A binder for this site on arsenate reductase must cover a few nonpolar patches set among lysines, arginines and polar loops. The chemical problem is where to offer a charge, where a hydrogen bond and where plain hydrocarbon. All structures and outcomes here are computed, so they predict binding and do not measure it.

The target sequence: MITIYGIKNCNSMKKAFDWLAANGIEYHFHDYKKSGIDVATLERWASEAGWKKLLNTQGLTWRGLEESEKQDIDAARAIALMVAKPSLIKRPVIEGGRQLLVGLDESAFAAALKD

The starting binder, a nanobody: QVQLVESGGGLAQAGGSLRLSCAASGRTSSIIEMAWFRQPPGKEREFVAAGYWDGPSTYYADSVKGRFTISRDNAKNTVYLQMNSLKPEDTAVYYCAAEVSSEYPDGGEEIYWGQGTQVTVSS

Predicted starting complex, target first:
Amino acid sequence: MITIYGIKNCNSMKKAFDWLAANGIEYHFHDYKKSGIDVATLERWASEAGWKKLLNTQGLTWRGLEESEKQDIDAARAIALMVAKPSLIKRPVIEGGRQLLVGLDESAFAAALKD
Amino acid sequence: QVQLVESGGGLAQAGGSLRLSCAASGRTSSIIEMAWFRQPPGKEREFVAAGYWDGPSTYYADSVKGRFTISRDNAKNTVYLQMNSLKPEDTAVYYCAAEVSSEYPDGGEEIYWGQGTQVTVSS
Repeated sequence: MITIYGIKNCNSMKKAFDWLAANGIEYHFHDYKKSGIDVATLERWASEAGWKKLLNTQGLTWRGLEESEKQDIDAARAIALMVAKPSLIKRPVIEGGRQLLVGLDESAFAAALKD
Repeated sequence: QVQLVESGGGLAQAGGSLRLSCAASGRTSSIIEMAWFRQPPGKEREFVAAGYWDGPSTYYADSVKGRFTISRDNAKNTVYLQMNSLKPEDTAVYYCAAEVSSEYPDGGEEIYWGQGTQVTVSS
């Protein structure tokens, strides 16, 4: 089972959905805004891909953090922030292929999701 | 493109209230999150409040928590900031901001800003 995580109205998500459909890959969509994300899931992702790859520093939620919240972040603090404010998680995240996929990268999608 | 127009700023007495509006136009279906920031005289722009465009989650700076409320009217594509129990330190230019999905292939998100509206709270 392929699961794609993210925020539905994001352009990177639209492109990821289009790519999966064009390649005949069935998937379940997990919407961060509806379902949140639990600590255990983020811990697995951080262990596999690194917490820095998961953290979205390009949006308004990151800009809205206090400077003390942004300095000297470690894995535990990054995970706590992402659980509390899911917009801080990069999208898409795709599970169920050969490896965890973080971000929109169609060549990585092909490598992990196609035989 | 998204355009943001703020209104509702002005002069208030300490303890009073103001309601700011931010009307969004253009590619509003690509908006992910809306926020209010403010820039006090002689200081850097600071966060005030934020919320998802199509979800219930809201966030507030500690300095305004319990006094300010962010809300939206989806029919009007408008975000509001209800400011109650105003204090002189709330004096600032208030900016509406939107996080919008990029049109470009490697697209993250782009941030669009309004021109700002002045709020002045006298003691």

Residues are numbered sequentially along each chain, with no antibody numbering scheme. Each variant is built on the best design so far and compared with it.

The first edit is E109→W, in the binder's CDR3, and its predicted affinity is compromised. The glutamate forms a salt bridge with the target's R91. Tryptophan cannot supply that charge, and the model no longer places the binder with confidence. The lost ion pair or the added bulk could be responsible.

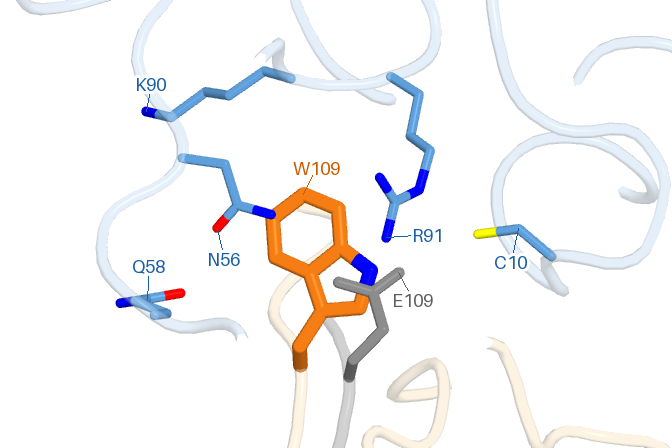
E109→W near the target's Q58 and R91, with the old side chain gray, the new one orange and target residues blue. In every panel, a dashed line is a polar contact in that particular model; a bond that most other predictions lack is treated as absent in the text.

When introduced into CDR3, S102→G has no appreciable effect on predicted binding. Serine hydrogen-bonds to the target's N11 through its backbone, and glycine does the same, so the side chain seems dispensable. The edit is not kept.

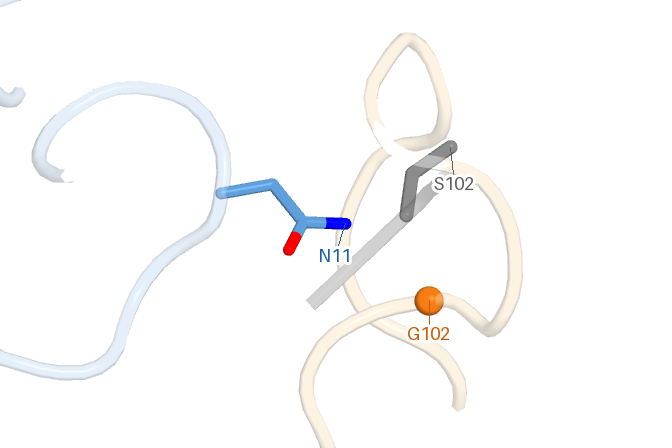
S102→G beside the target's N11.

There is reason to expect that S29→Q in CDR1, with S101→Y and I111→H in CDR3, makes binding far weaker. Before the edits, S29 grazes the target's N9, S101 lies against its C10 and N11 and bonds to the N11 backbone, and I111 covers its G59, L60 and R63. Afterwards the binder's position is uncertain. Crowding at 101 or polarity at 111 might explain this, but neither is isolated.

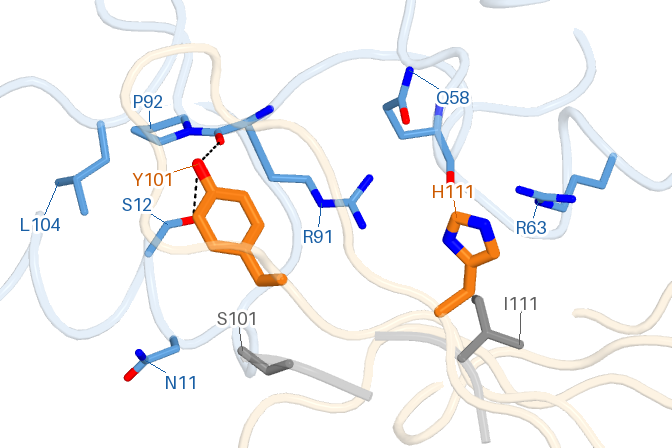
S101→Y and I111→H, with the target's N11, S12, Q58, R63 and R91.

The variant with S30→D in CDR1 and A98→G and S101→D in CDR3 is a predicted equivalent of the best design so far. D101 adds hydrogen bonds to the target's S12 and a salt bridge with its R91, while positions 30 and 98 stay marginal. The binder's D54 gains a bond to the target's N9 as I31 loses one. The cost of stripping water from new polar groups may offset their bonds, and the starting design stays.

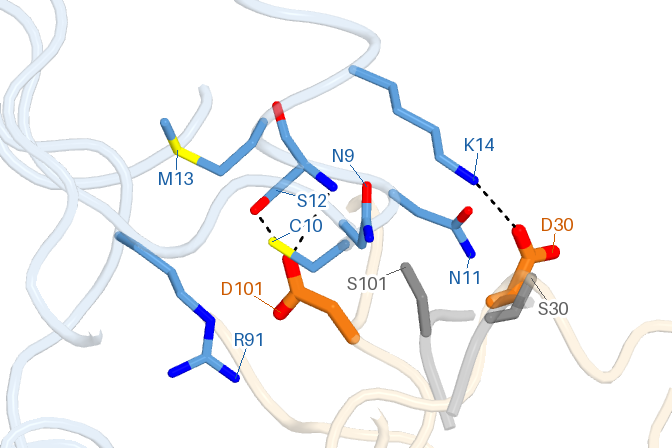
S101→D and S30→D, with the target's C10, N11, S12, K14 and R91.

Predicted affinity for Y52→W, in CDR2, is improved. Tyrosine rests against the target's K33 and S87 and hydrogen-bonds to the latter. Tryptophan gives up those bonds but reaches the target's I7 and P86 as well, suggesting that this spot values a broad nonpolar face over a hydroxyl. W52 is carried forward.

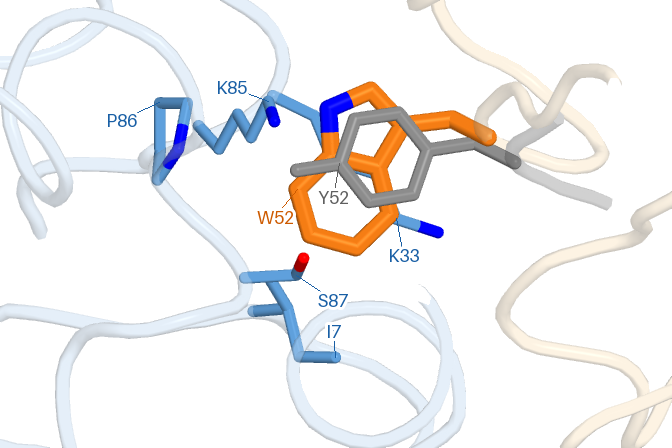
Y52→W among the target's I7, K33, P86 and S87.

Introducing I31→L into CDR1 leaves modelled binding about the same. Both residues bond to the target's N9 through their backbone, which probably makes the branching of the side chain unimportant. I31 stays.

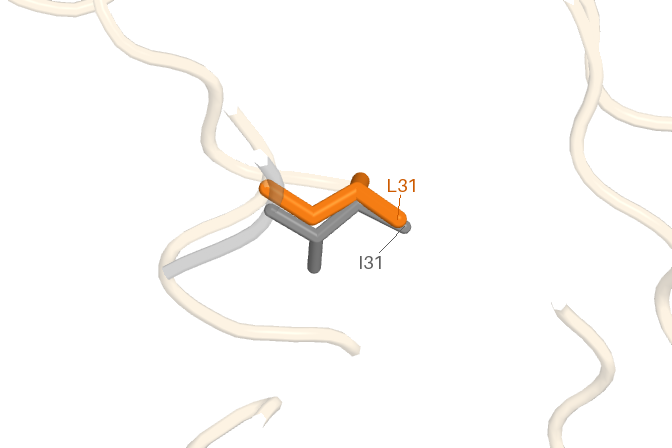
I31→L, with no target residue close enough to be drawn.

Together, S30→D, S101→R and S102→R are expected to weaken binding. R101 spreads over the target's N9, C10 and N11 but loses serine's hydrogen bonds to N11. R102 keeps its backbone bond, and D30 has no lasting contact. The lost bonds, or extra positive charge near an already basic site, may be the cost, though the edits cannot be separated.

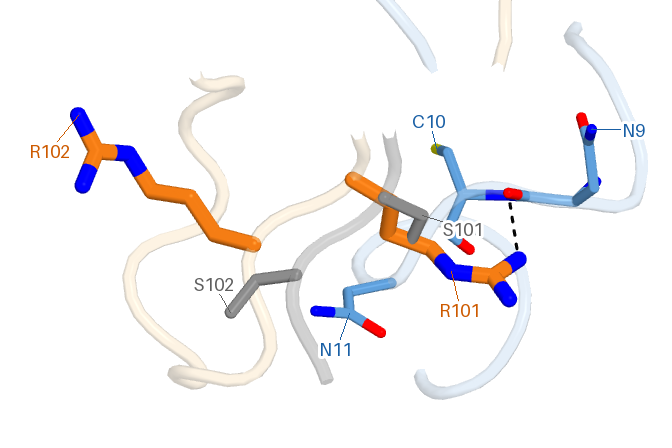
S101→R and S102→R beside the target's N9, C10 and N11.

The I32→V variant, set against the best design so far, is predicted to bind equally well. This CDR1 residue touches the target's I7 with either side chain, so one carbon fewer seems tolerable, even though the binder's S101 and Y104 each lose a bond to the target's N11. I32 is retained.

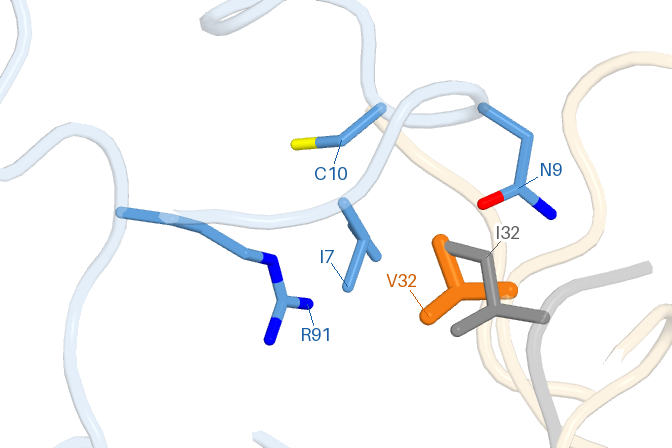
I32→V near the target's I7, N9 and C10.

For A97→W, at the base of CDR3, computed affinity is severely compromised. Alanine's methyl group sits against the target's L60, and with tryptophan there the model finds no reliable arrangement of the complex. The likely reason is that L60 already fills the space the large ring would need.

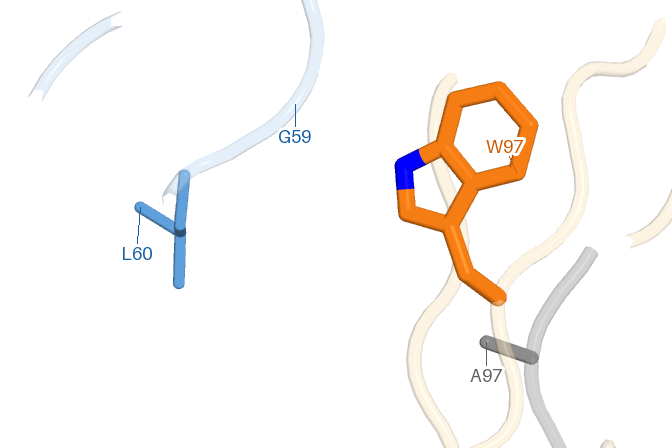
A97→W facing the target's G59 and L60.

Placed in CDR3, E99→L improves predicted binding. Glutamate lies along the target's G59 and L60, bonding to the L60 backbone and pairing with R91. Leucine keeps only the nonpolar contacts, while the binder's E33 takes up a bond to the L60 backbone, and both E33 and A35 close in on that leucine. A hydrocarbon neighbour apparently suits L60 better than a carboxylate does, even at the price of a salt bridge. L99 joins W52.

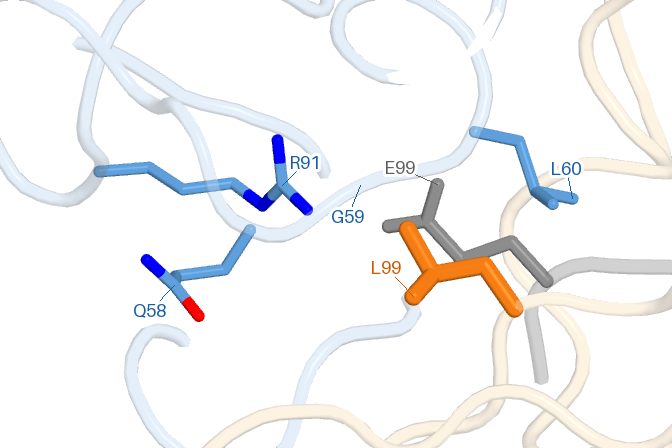
E99→L with the target's G59, L60 and R91.

There is reason to expect that Y59→F, in CDR2, makes binding neither stronger nor weaker. Both rings meet the target's K85, and phenylalanine also touches its G64 and L65. The hydroxyl appears to matter little, and the variant is set aside.

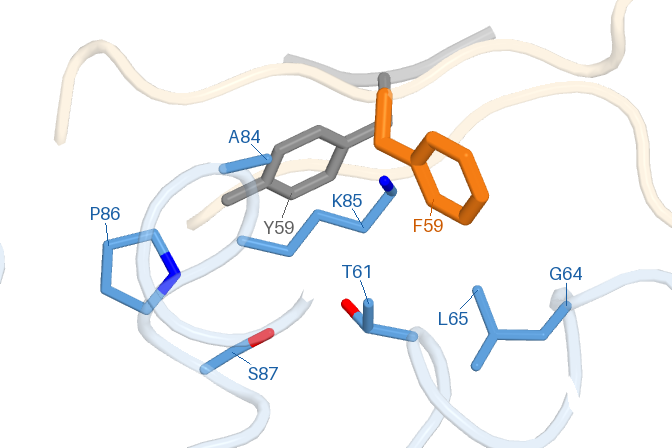
Y59→F near the target's G64, L65 and K85.

The E109→L variant is a weaker predicted binder than the best design so far. Leucine finds the target's Q58 but forfeits the salt bridge with its R91. Since both tryptophan and the smaller leucine lose ground here, the missing charge is a likelier cause than bulk alone.

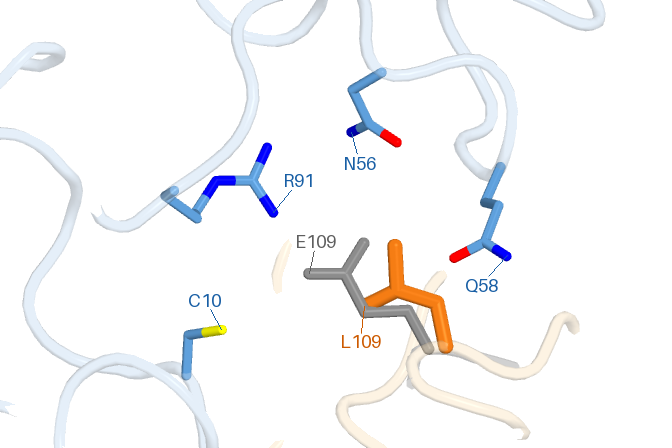
E109→L with the target's Q58 and R91.

With A35→K in CDR1, Y59→E and L99→V together, predicted affinity falls sharply. The binder's A35 and L99 both contact the target's L60, its Y59 contacts the target's K85, and the edited binder cannot be placed dependably. Forcing a long, charged lysine against L60 is a plausible cause, but any of the edits could contribute.

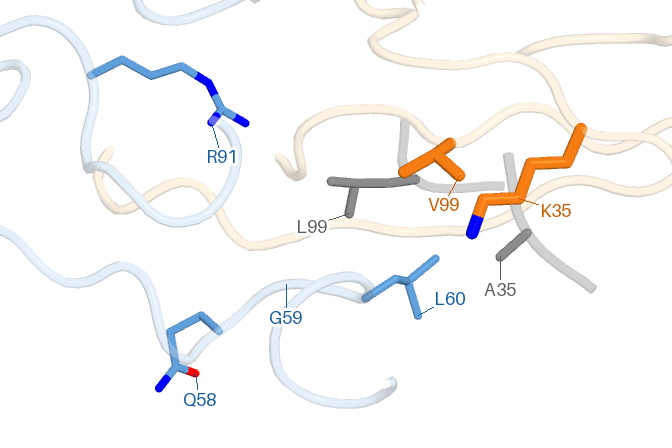
L99→V and A35→K near the target's G59, L60 and R91.

When introduced into CDR3, Y104→L has little effect on modelled binding. Tyrosine's backbone bond to the target's N11 disappears, and leucine only brushes the target's K15. Neither the ring nor that bond seems essential, and Y104 stays.

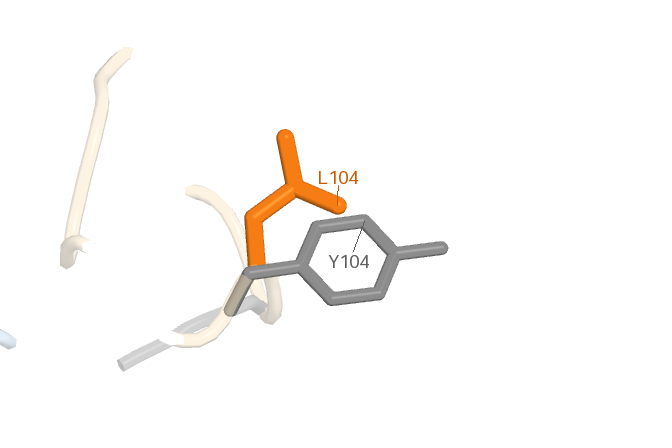
Y104→L, with no target residue near enough to show.

The combination of M34→V in CDR1, Y59→F and E103→H in CDR3 is expected to make binding stronger. F59 meets the target's T61 as well as K85, while positions 34 and 103 only skim the target's L60 and N11, respectively, before and after. Y59→F alone made no clear difference, so the gain presumably needs at least one of the other edits, and the contacts do not explain it. All three are carried forward.

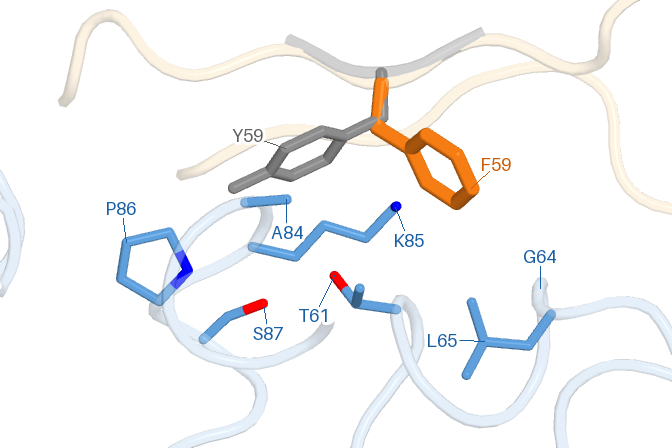
Y59→F with the target's T61, G64 and K85.

Set against this new best design, the A35→L variant is predicted to bind far more weakly. Alanine touches the target's L60, whereas leucine leaves the model unsure how the proteins meet. Leucine adds no charge, so size is the probable trouble, which would also fit the variant with lysine here.

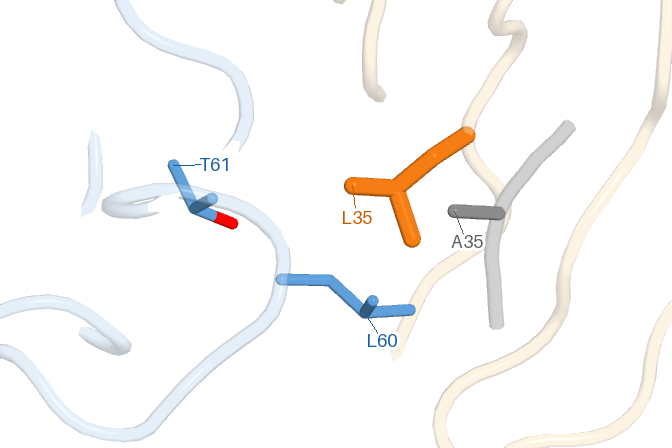
A35→L beside the target's L60 and T61.

Predicted affinity for the reversion W52→Y is compromised. Tyrosine regains a hydrogen bond to the backbone of the target's S87 but no longer reaches its I7 or P86, and the binder's I32 loses touch with the target's C10. This supports the inference that the wider ring is worth more than the bond, and W52 stays.

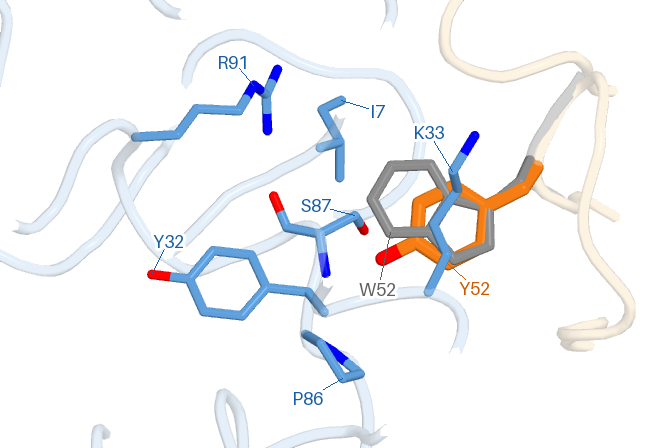
W52→Y among the target's I7, K33, P86 and S87.

Introduced together into CDR3, A98→M, S101→Y and G107→L impair predicted binding. Y101 lies across the target's N9, C10 and N11 but lacks serine's bond to the N11 backbone. Position 98 remains marginal, and L107 loses glycine's faint contact with the target's N11 and S12. Every variant with a large residue at 101 fares worse, though each carries other edits too.

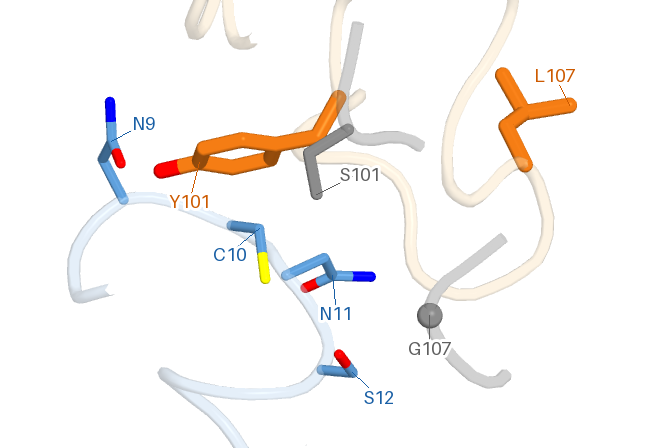
S101→Y and G107→L near the target's N9, C10, N11 and S12.

The best design overall carries M34→V, Y52→W, Y59→F, E99→L and E103→H. It is predicted to bind far better than the start, and its interface is modelled with confidence.

Its sequence: QVQLVESGGGLAQAGGSLRLSCAASGRTSSIIEVAWFRQPPGKEREFVAAGWWDGPSTFYADSVKGRFTISRDNAKNTVYLQMNSLKPEDTAVYYCAALVSSHYPDGGEEIYWGQGTQVTVSS

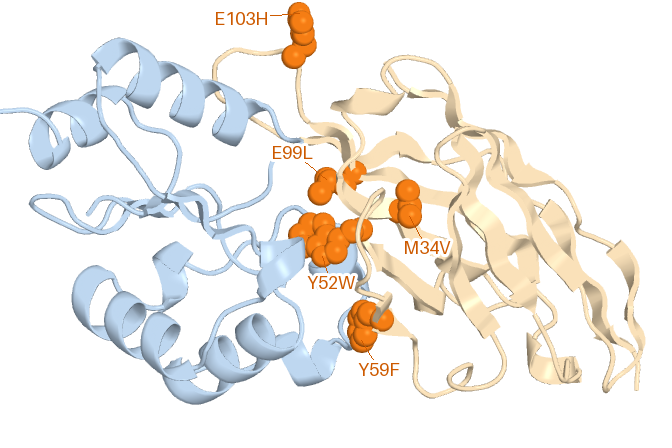
The final complex, with the target pale blue, the binder pale orange and side chains that differ from the start as orange spheres.

The predictions favor a binder that fits closely around the target's L60, with leucine at binder position 99, small alanines at 35 and 97, and I111 alongside. E33 supplies hydrogen bonds to the target's L60 backbone, T61 and S87. They also favor tryptophan at binder position 52, spanning the target's I7, K33, P86 and S87, while either aromatic ring tested at 59 serves against the target's K85.

Charge is favored selectively. The binder's E109 should keep its salt bridge with the target's R91, although the one from position 99 is worth trading away. The binder's D54 pairs with the target's K33 but is untested. Along the target's N9 to N11, hydrogen bonds mostly involve backbone atoms, and a small polar residue at binder position 101 looks safest. The changes to avoid are bulk at 35 or 97, a hydrophobic residue at 109, a return to tyrosine at 52 and, less certainly, a large side chain at 101.